# Mutations in a minibinder against a Pseudomonas DUF3077 domain-containing protein

The target was a DUF3077 domain-containing protein from Pseudomonas.

Target sequence: MFTTAFTTFIEEQINLAEQKLHNGKSARLDDVAFGKLGFYLALRRVLEGTSTPEDLGLIEAVNDTLQALKLLDNDETFLAGIKQ

Starting binder sequence: SPEIEALETKIKHAQADIRIDEDLLAMQEDPDSARSRVIRRQLRSAQRILRRLEREYERAVARA

Structure prediction before any mutation:
Amino acid sequence: MFTTAFTTFIEEQINLAEQKLHNGKSARLDDVAFGKLGFYLALRRVLEGTSTPEDLGLIEAVNDTLQALKLLDNDETFLAGIKQ
Amino acid sequence: SPEIEALETKIKHAQADIRIDEDLLAMQEDPDSARSRVIRRQLRSAQRILRRLEREYERAVARA
């Protein structure tokens, strides 16, 4: 299972994105906040085991990108730390 | 029980997902925009997740 610090980080990002959307200062800021909100909600669902196939696809794309960038070894996954 | 507590948390989050999507959809100026279509798809998915979790919760309570 992920650490309490990581779980807290996810919740904070969700709250921050929601606040930005309610503030509504510009369409561009709304688009960025909307994208971040969708991502962190999807990540929370993956962490909880309630994900949709679309959520998994998003997180797998991030994982593949990190491996291609050599930020993860080919035998490491972003999701390996989620189990437990 | 830990199983029931975990399901309660997942249900709370699924309910929050639904309310978030409902709020976002209500804020949209164009109901036929690409963003509106994404939000509606997400809302339908969140509703399905909630219904599944509610059934799992009821089964878990019945076993307790």

All structures and outcomes described here were predicted by computation, and none was verified by measurement.

## D21Y+M27K

D21Y+M27K was predicted to be a strongly affinity-enhancing change relative to the starting design. Both positions lay in the binder's first helix. Asp21 had made no steady target contact, whereas Tyr21 rested against target Leu41. Met27 had only grazed target Leu21, whereas Lys27 hydrogen-bonded to its backbone. Elsewhere, binder Val38 gained contact with target Phe34, and binder Ile20 lost contact with target Leu41.

An aromatic ring probably suited the nonpolar leucine better than a carboxylate did, and lysine supplied a hydrogen-bond donor that methionine's side chain lacked. Their contributions could not be separated, and both were carried forward.

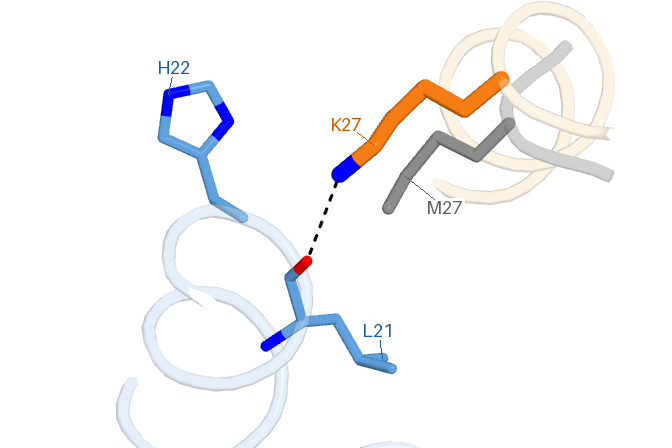
M27K beside target Leu21 and His22, with the old side chain in gray, the new one in orange and target residues in blue. The close-ups each come from a single predicted structure, whose polar contacts are dashed; the text follows the consensus of the predictions, so the two can differ.

## D17E

The predicted effect of D17E on binding was favorable compared with the best design so far. In the binder's first helix, Asp17 had formed salt bridges with target Arg44 and Arg45. Glu17 kept only the bridge to Arg45, but also packed against that residue and target Leu41. The extra methylene apparently let the side chain combine charge pairing with nonpolar contact, outweighing the lost bridge. The mutation was retained.

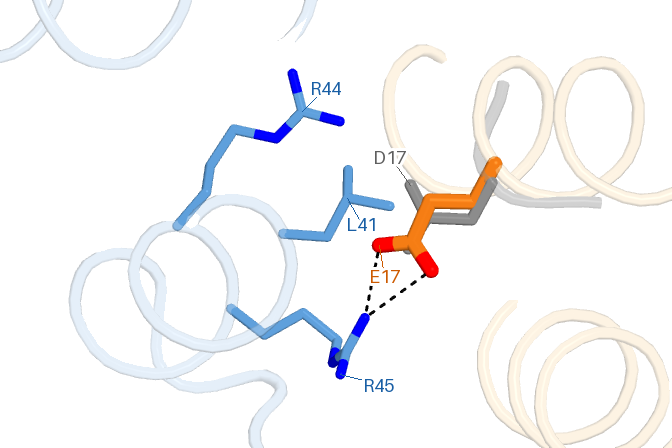
D17E with target Leu41, Arg44 and Arg45.

## I39A

With I39A, the modelled interface was about as good as that of the best design so far. Ile39, in the binder's second helix, had packed against target Phe34, which Ala39 only brushed. The contact seemed dispensable, perhaps because neighbors such as binder Val38 also covered the ring. Ile39 was kept.

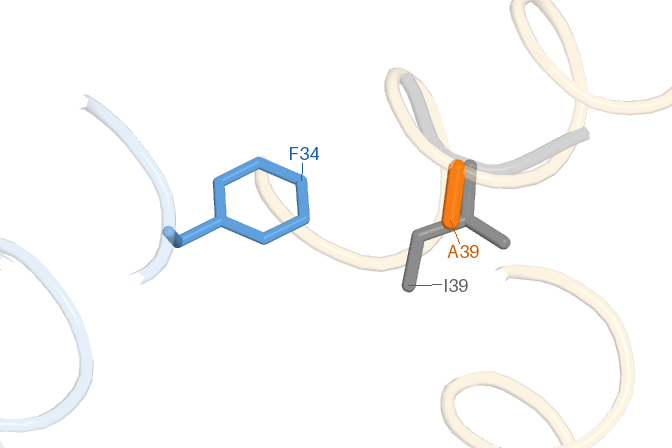
I39A next to target Phe34.

## R19F+L24E

R19F+L24E was predicted to destabilize the complex severely. In the binder's first helix, Arg19 had lacked any steady target contact, while Leu24 had lain against target Leu21. The variant could not be placed reliably on the target, so its new contacts were unknown. Putting a carboxylate against a leucine was a plausible cost, but an effect of Phe19 could not be excluded. Neither mutation was retained.

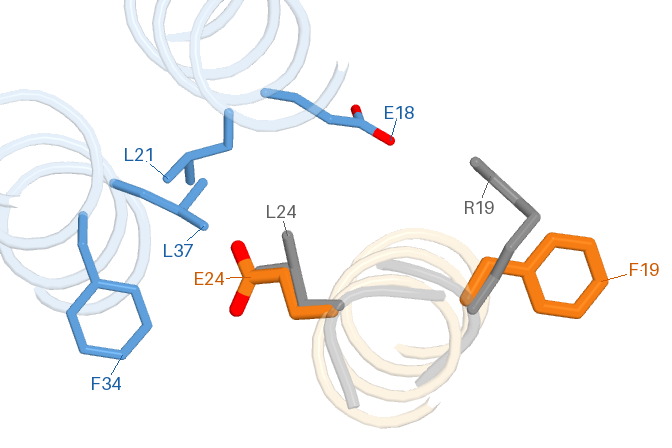
R19F+L24E superimposed on the earlier design's pose, with target Glu18, Leu21, Phe34 and Leu37.

## A16Q+D23N

A16Q+D23N, within the binder's first helix, was predicted to favor binding. Ala16 had made no consistent target contact, whereas the longer Gln16 formed a hydrogen bond with target Arg44. Asp23 had touched target His22, while Asn23 had no steady partner. Binder Ile20 also gained contact with target Leu37.

The glutamine amide may have helped by engaging the arginine that position 17 had released, although removing the charge at position 23 could also have mattered. Both mutations were carried forward.

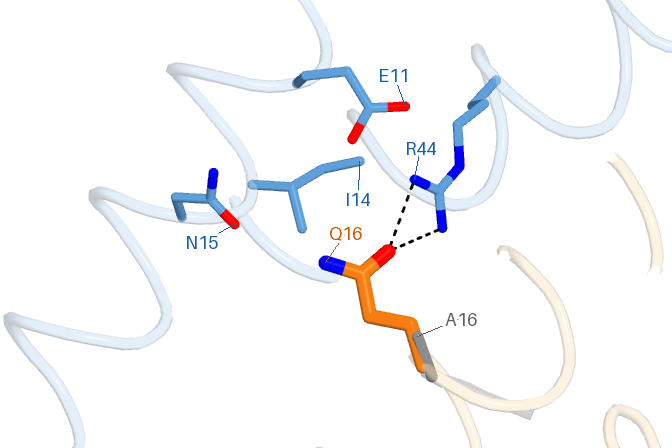
A16Q with target Glu11, Ile14, Asn15 and Arg44.

## I39A in the Gln16 and Asn23 background

Applied to the updated design, I39A made predicted binding essentially no different. Shortening the binder's isoleucine again left only a marginal contact with target Phe34, supporting the inference that this packing contributed little. The mutation was not adopted.

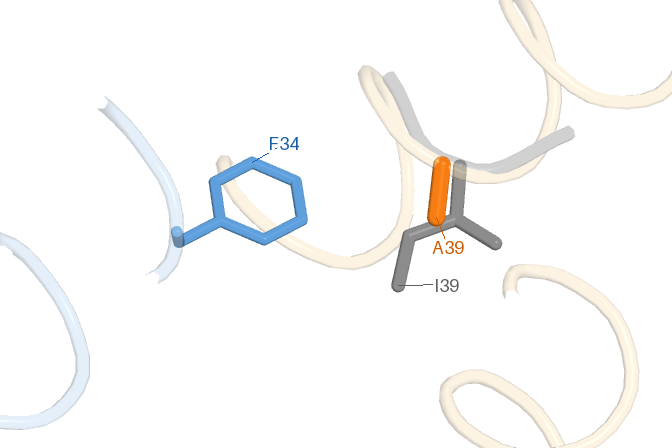
I39A and target Phe34.

## K10R

K10R was computed to be a roughly affinity-neutral change. Lys10, early in the binder's first helix, had hydrogen-bonded to the backbone of target Glu48 and lain against target Glu48 and Thr50. Arg10 reproduced all of these interactions, suggesting that either long, positively charged donor fitted the site. Lys10 remained.

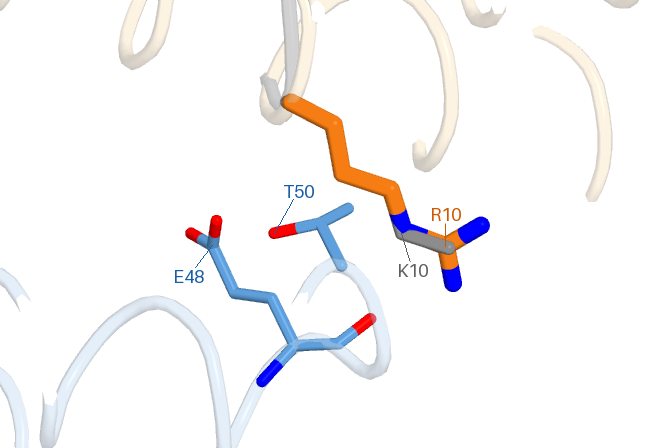
K10R with target Glu48 and Thr50.

## I20A

The computed effect of I20A on binding was unfavorable. Ile20, in the binder's first helix, had packed against target Glu18 and Leu37. Ala20 scarcely reached the glutamate and lost the leucine altogether. The branched hydrocarbon side chain probably filled space between the two proteins that a methyl group could not, and Ile20 was kept.

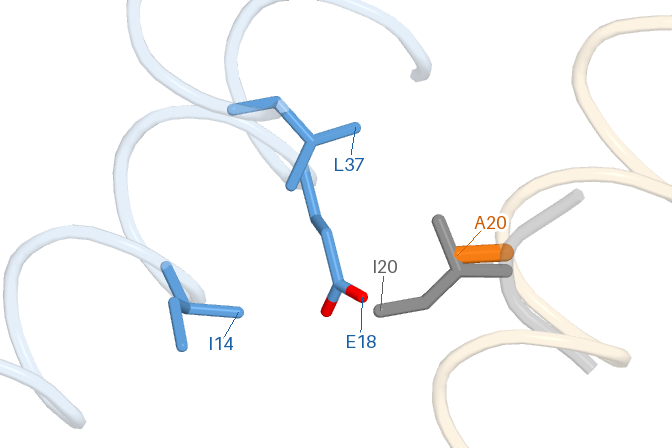
I20A with target Ile14, Glu18 and Leu37.

## I39A+Q42D

The predicted interface of I39A+Q42D was on a par with that of the best design so far. In the binder's second helix, Ala39 this time maintained the contact that Ile39 had made with target Phe34. Gln42 had only skimmed target Arg45, and Asp42 formed no steady contact despite its complementary charge, possibly because it was too short. A salt bridge appeared between binder Arg19 and target Glu18 without evident net benefit. Neither mutation was adopted.

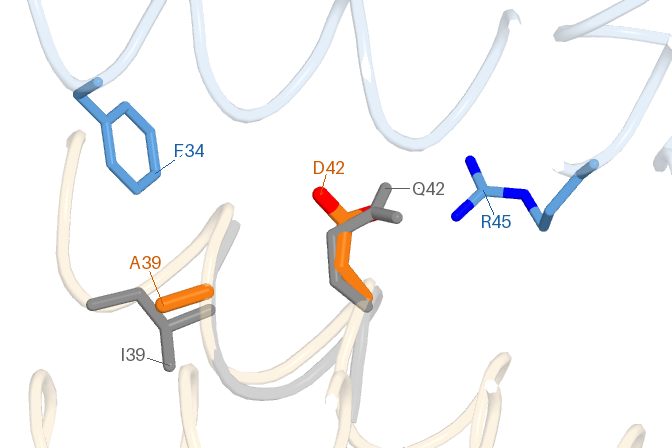
I39A+Q42D with target Phe34 and Arg45.

## E22R

E22R left the predicted stability of the complex about unchanged. Neither Glu22 nor Arg22, in the binder's first helix, engaged the target consistently, which probably explained why a charge reversal was tolerated. Glu22 was kept.

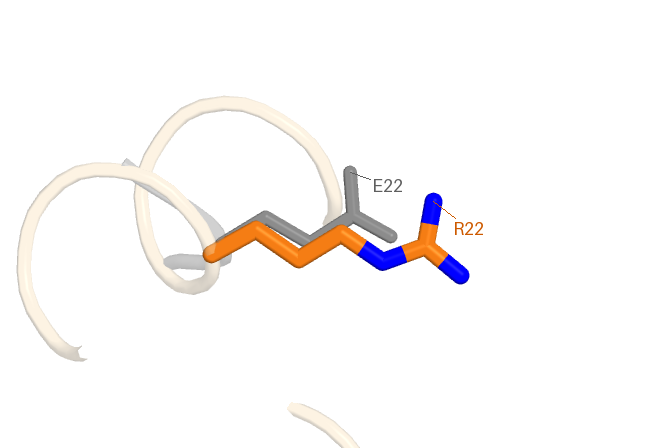
E22R, with no target residue near enough to be drawn.

## E17D+Y21L

E17D+Y21L, in the binder's first helix, was predicted to disfavor binding. Asp17 recovered the salt bridge to target Arg44 and kept the one to Arg45, but gave up the packing of Glu17 against target Leu41 and Arg45. Binder Leu21 failed to maintain the tyrosine's contact with target Leu41.

Both positions thus lost their hold on the same target leucine, a plausible reason for the decline. The earlier D17E result suggested that the reversal contributed, while the cost of Y21L alone was unknown. Glu17 and Tyr21 stayed.

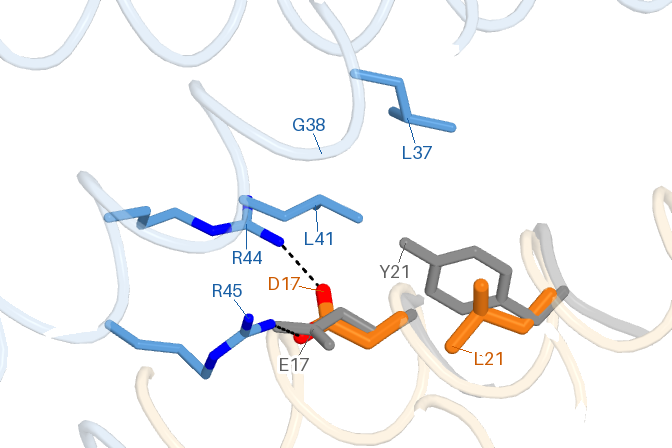
E17D+Y21L with target Leu37, Gly38, Leu41, Arg44 and Arg45.

## I39A+A64S

On this prediction, I39A+A64S made binding neither clearly stronger nor weaker. Binder Ala39 kept only a trace of the isoleucine's contact with target Phe34, and position 64, at the binder's C-terminus, had no steady partner as alanine or serine. Binder Tyr21 and Arg35 gained contacts with target Leu37 and Asp30, respectively, while binder Lys27 lost its hydrogen bond to the backbone of target Leu21. These shifts may have offset one another, and the pair was not retained.

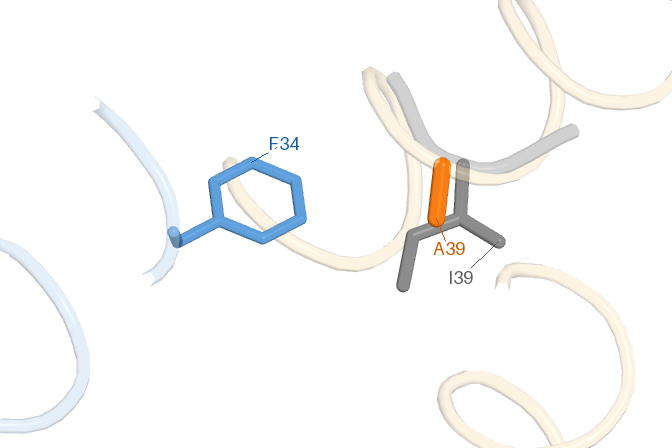
I39A beside target Phe34.

## H13N+E17K

H13N+E17K was predicted to be a strongly affinity-reducing change. In the binder's first helix, His13 had hydrogen-bonded to target Glu11 and Glu48 and packed against target Arg44 and Glu48. Binder Glu17 had paired with target Arg45 and touched target Leu41. No reliable bound arrangement emerged for the variant, so only these earlier contacts could be interpreted.

Lys17 would probably have been repelled by the target's arginines, and the smaller Asn13 might not have spanned the histidine's partners. Either could have contributed, and both were discarded.

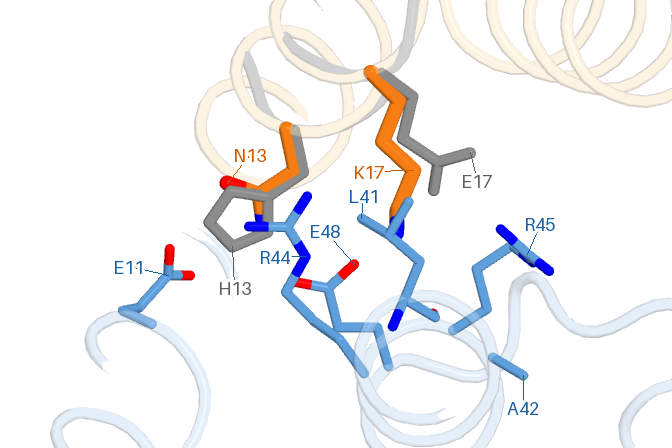
H13N+E17K superimposed on the earlier design's pose, with target Glu11, Leu41, Ala42, Arg44, Arg45 and Glu48.

## R59A

The expected effect of R59A on binding was essentially null. Position 59, late in the binder's second helix, made no steady target contact as arginine or alanine, so its charge and length appeared unimportant to the interface. Arg59 was kept.

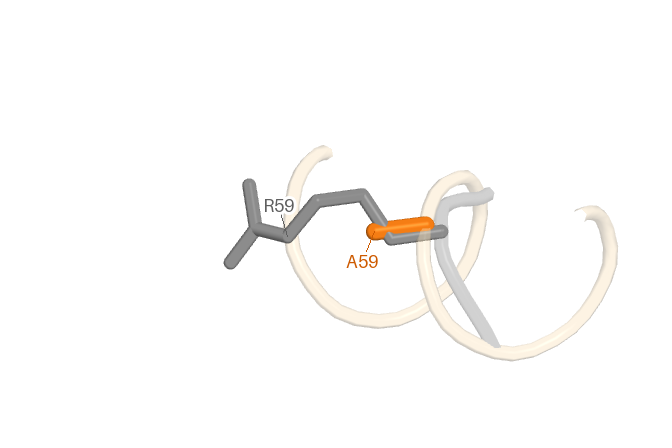
R59A, with no target residue close enough to be shown.

## L24Y+I49W

The modelled interface of L24Y+I49W was far worse than that of the best design so far. In the binder's first helix, Tyr24 contacted target Leu21 and Phe34, as Leu24 had. In the second, Ile49 had lightly touched target Arg45 and Thr50, whereas Trp49 packed against Thr50. Meanwhile, binder Lys10 lost both its packing against target Glu48 and its hydrogen bond to that residue's backbone.

One or both bulky rings may have shifted the binder enough to loosen Lys10, but the contacts at the mutated positions did not themselves explain so large a decline. Neither mutation was retained.

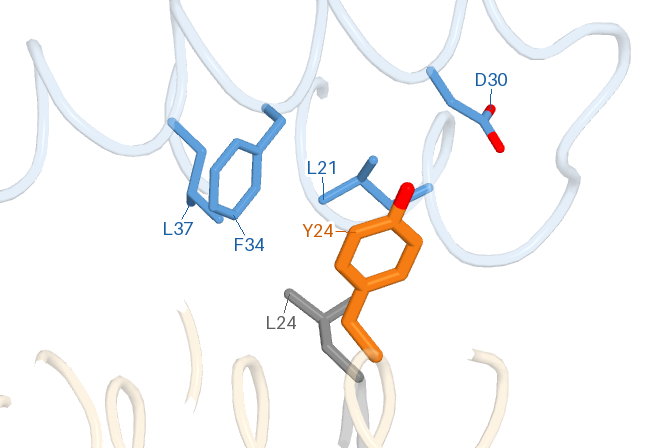
L24Y with target Leu21, Asp30, Phe34 and Leu37.

## V38L+A64S

V38L+A64S was predicted to leave the complex about as stable as before. Leu38, in the binder's second helix, rested on target Phe34 as Val38 had, and the terminal Ser64, like Ala64, had no steady target contact. Either branched nonpolar residue apparently sufficed beside the ring. The mutations were not adopted.

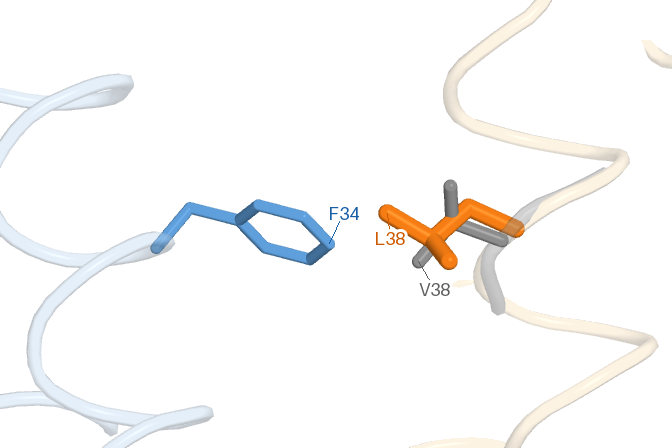
V38L next to target Phe34.

## A16Q+D17E+D21Y+D23N+M27K

The best design overall combined A16Q+D17E+D21Y+D23N+M27K. It was predicted to bind far better than the starting design, and its interface was modelled with confidence.

Final binder sequence: SPEIEALETKIKHAQQEIRIYENLLAKQEDPDSARSRVIRRQLRSAQRILRRLEREYERAVARA

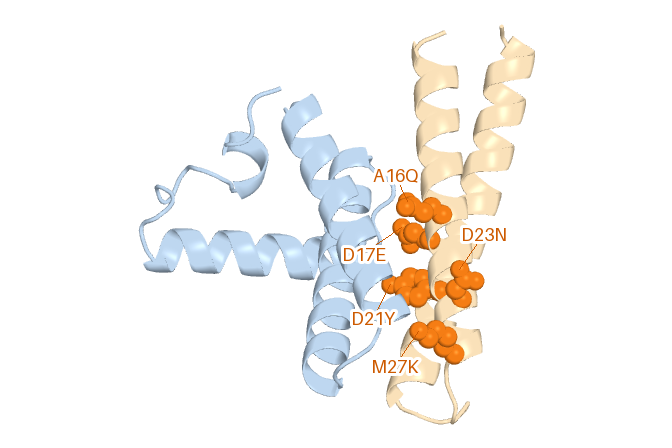
The whole final complex, with the target in pale blue, the binder in pale orange and side chains that differ from the start as orange spheres.

The predictions favored a binder whose first helix matched both the charged and the nonpolar parts of the target. At the charged part, position 10 accepted lysine or arginine against target Glu48 and Thr50, binder His13 linked target Glu11 and Glu48, and binder Gln16 offered an amide to target Arg44. At position 17, glutamate was preferred to aspartate, probably because it paired with target Arg45 while also reaching target Leu41. Further along, the favored design placed binder Ile20, Tyr21 and Leu24 over the nonpolar surface of target Leu21, Phe34, Leu37 and Leu41, with binder Lys27 donating hydrogen bonds to the backbone of target Leu21 and His22.

In the second helix, binder Arg35 paired with target Asp30 and Asp31, and binder Leu53 lay against target Thr50, although neither position was varied. Around target Phe34, the binder tolerated valine or leucine at position 38 and isoleucine or alanine at position 39. Mutations at the noncontacting positions 22, 59 and 64 brought no evident gain.

The predictions argued against trimming binder Ile20 to alanine or shortening Glu17. With less certainty, because these mutations came in pairs, they also discouraged a positive charge at position 17, smaller replacements for His13 or Tyr21, an acid at position 24, and bulky aromatic rings at positions 19, 24 and 49.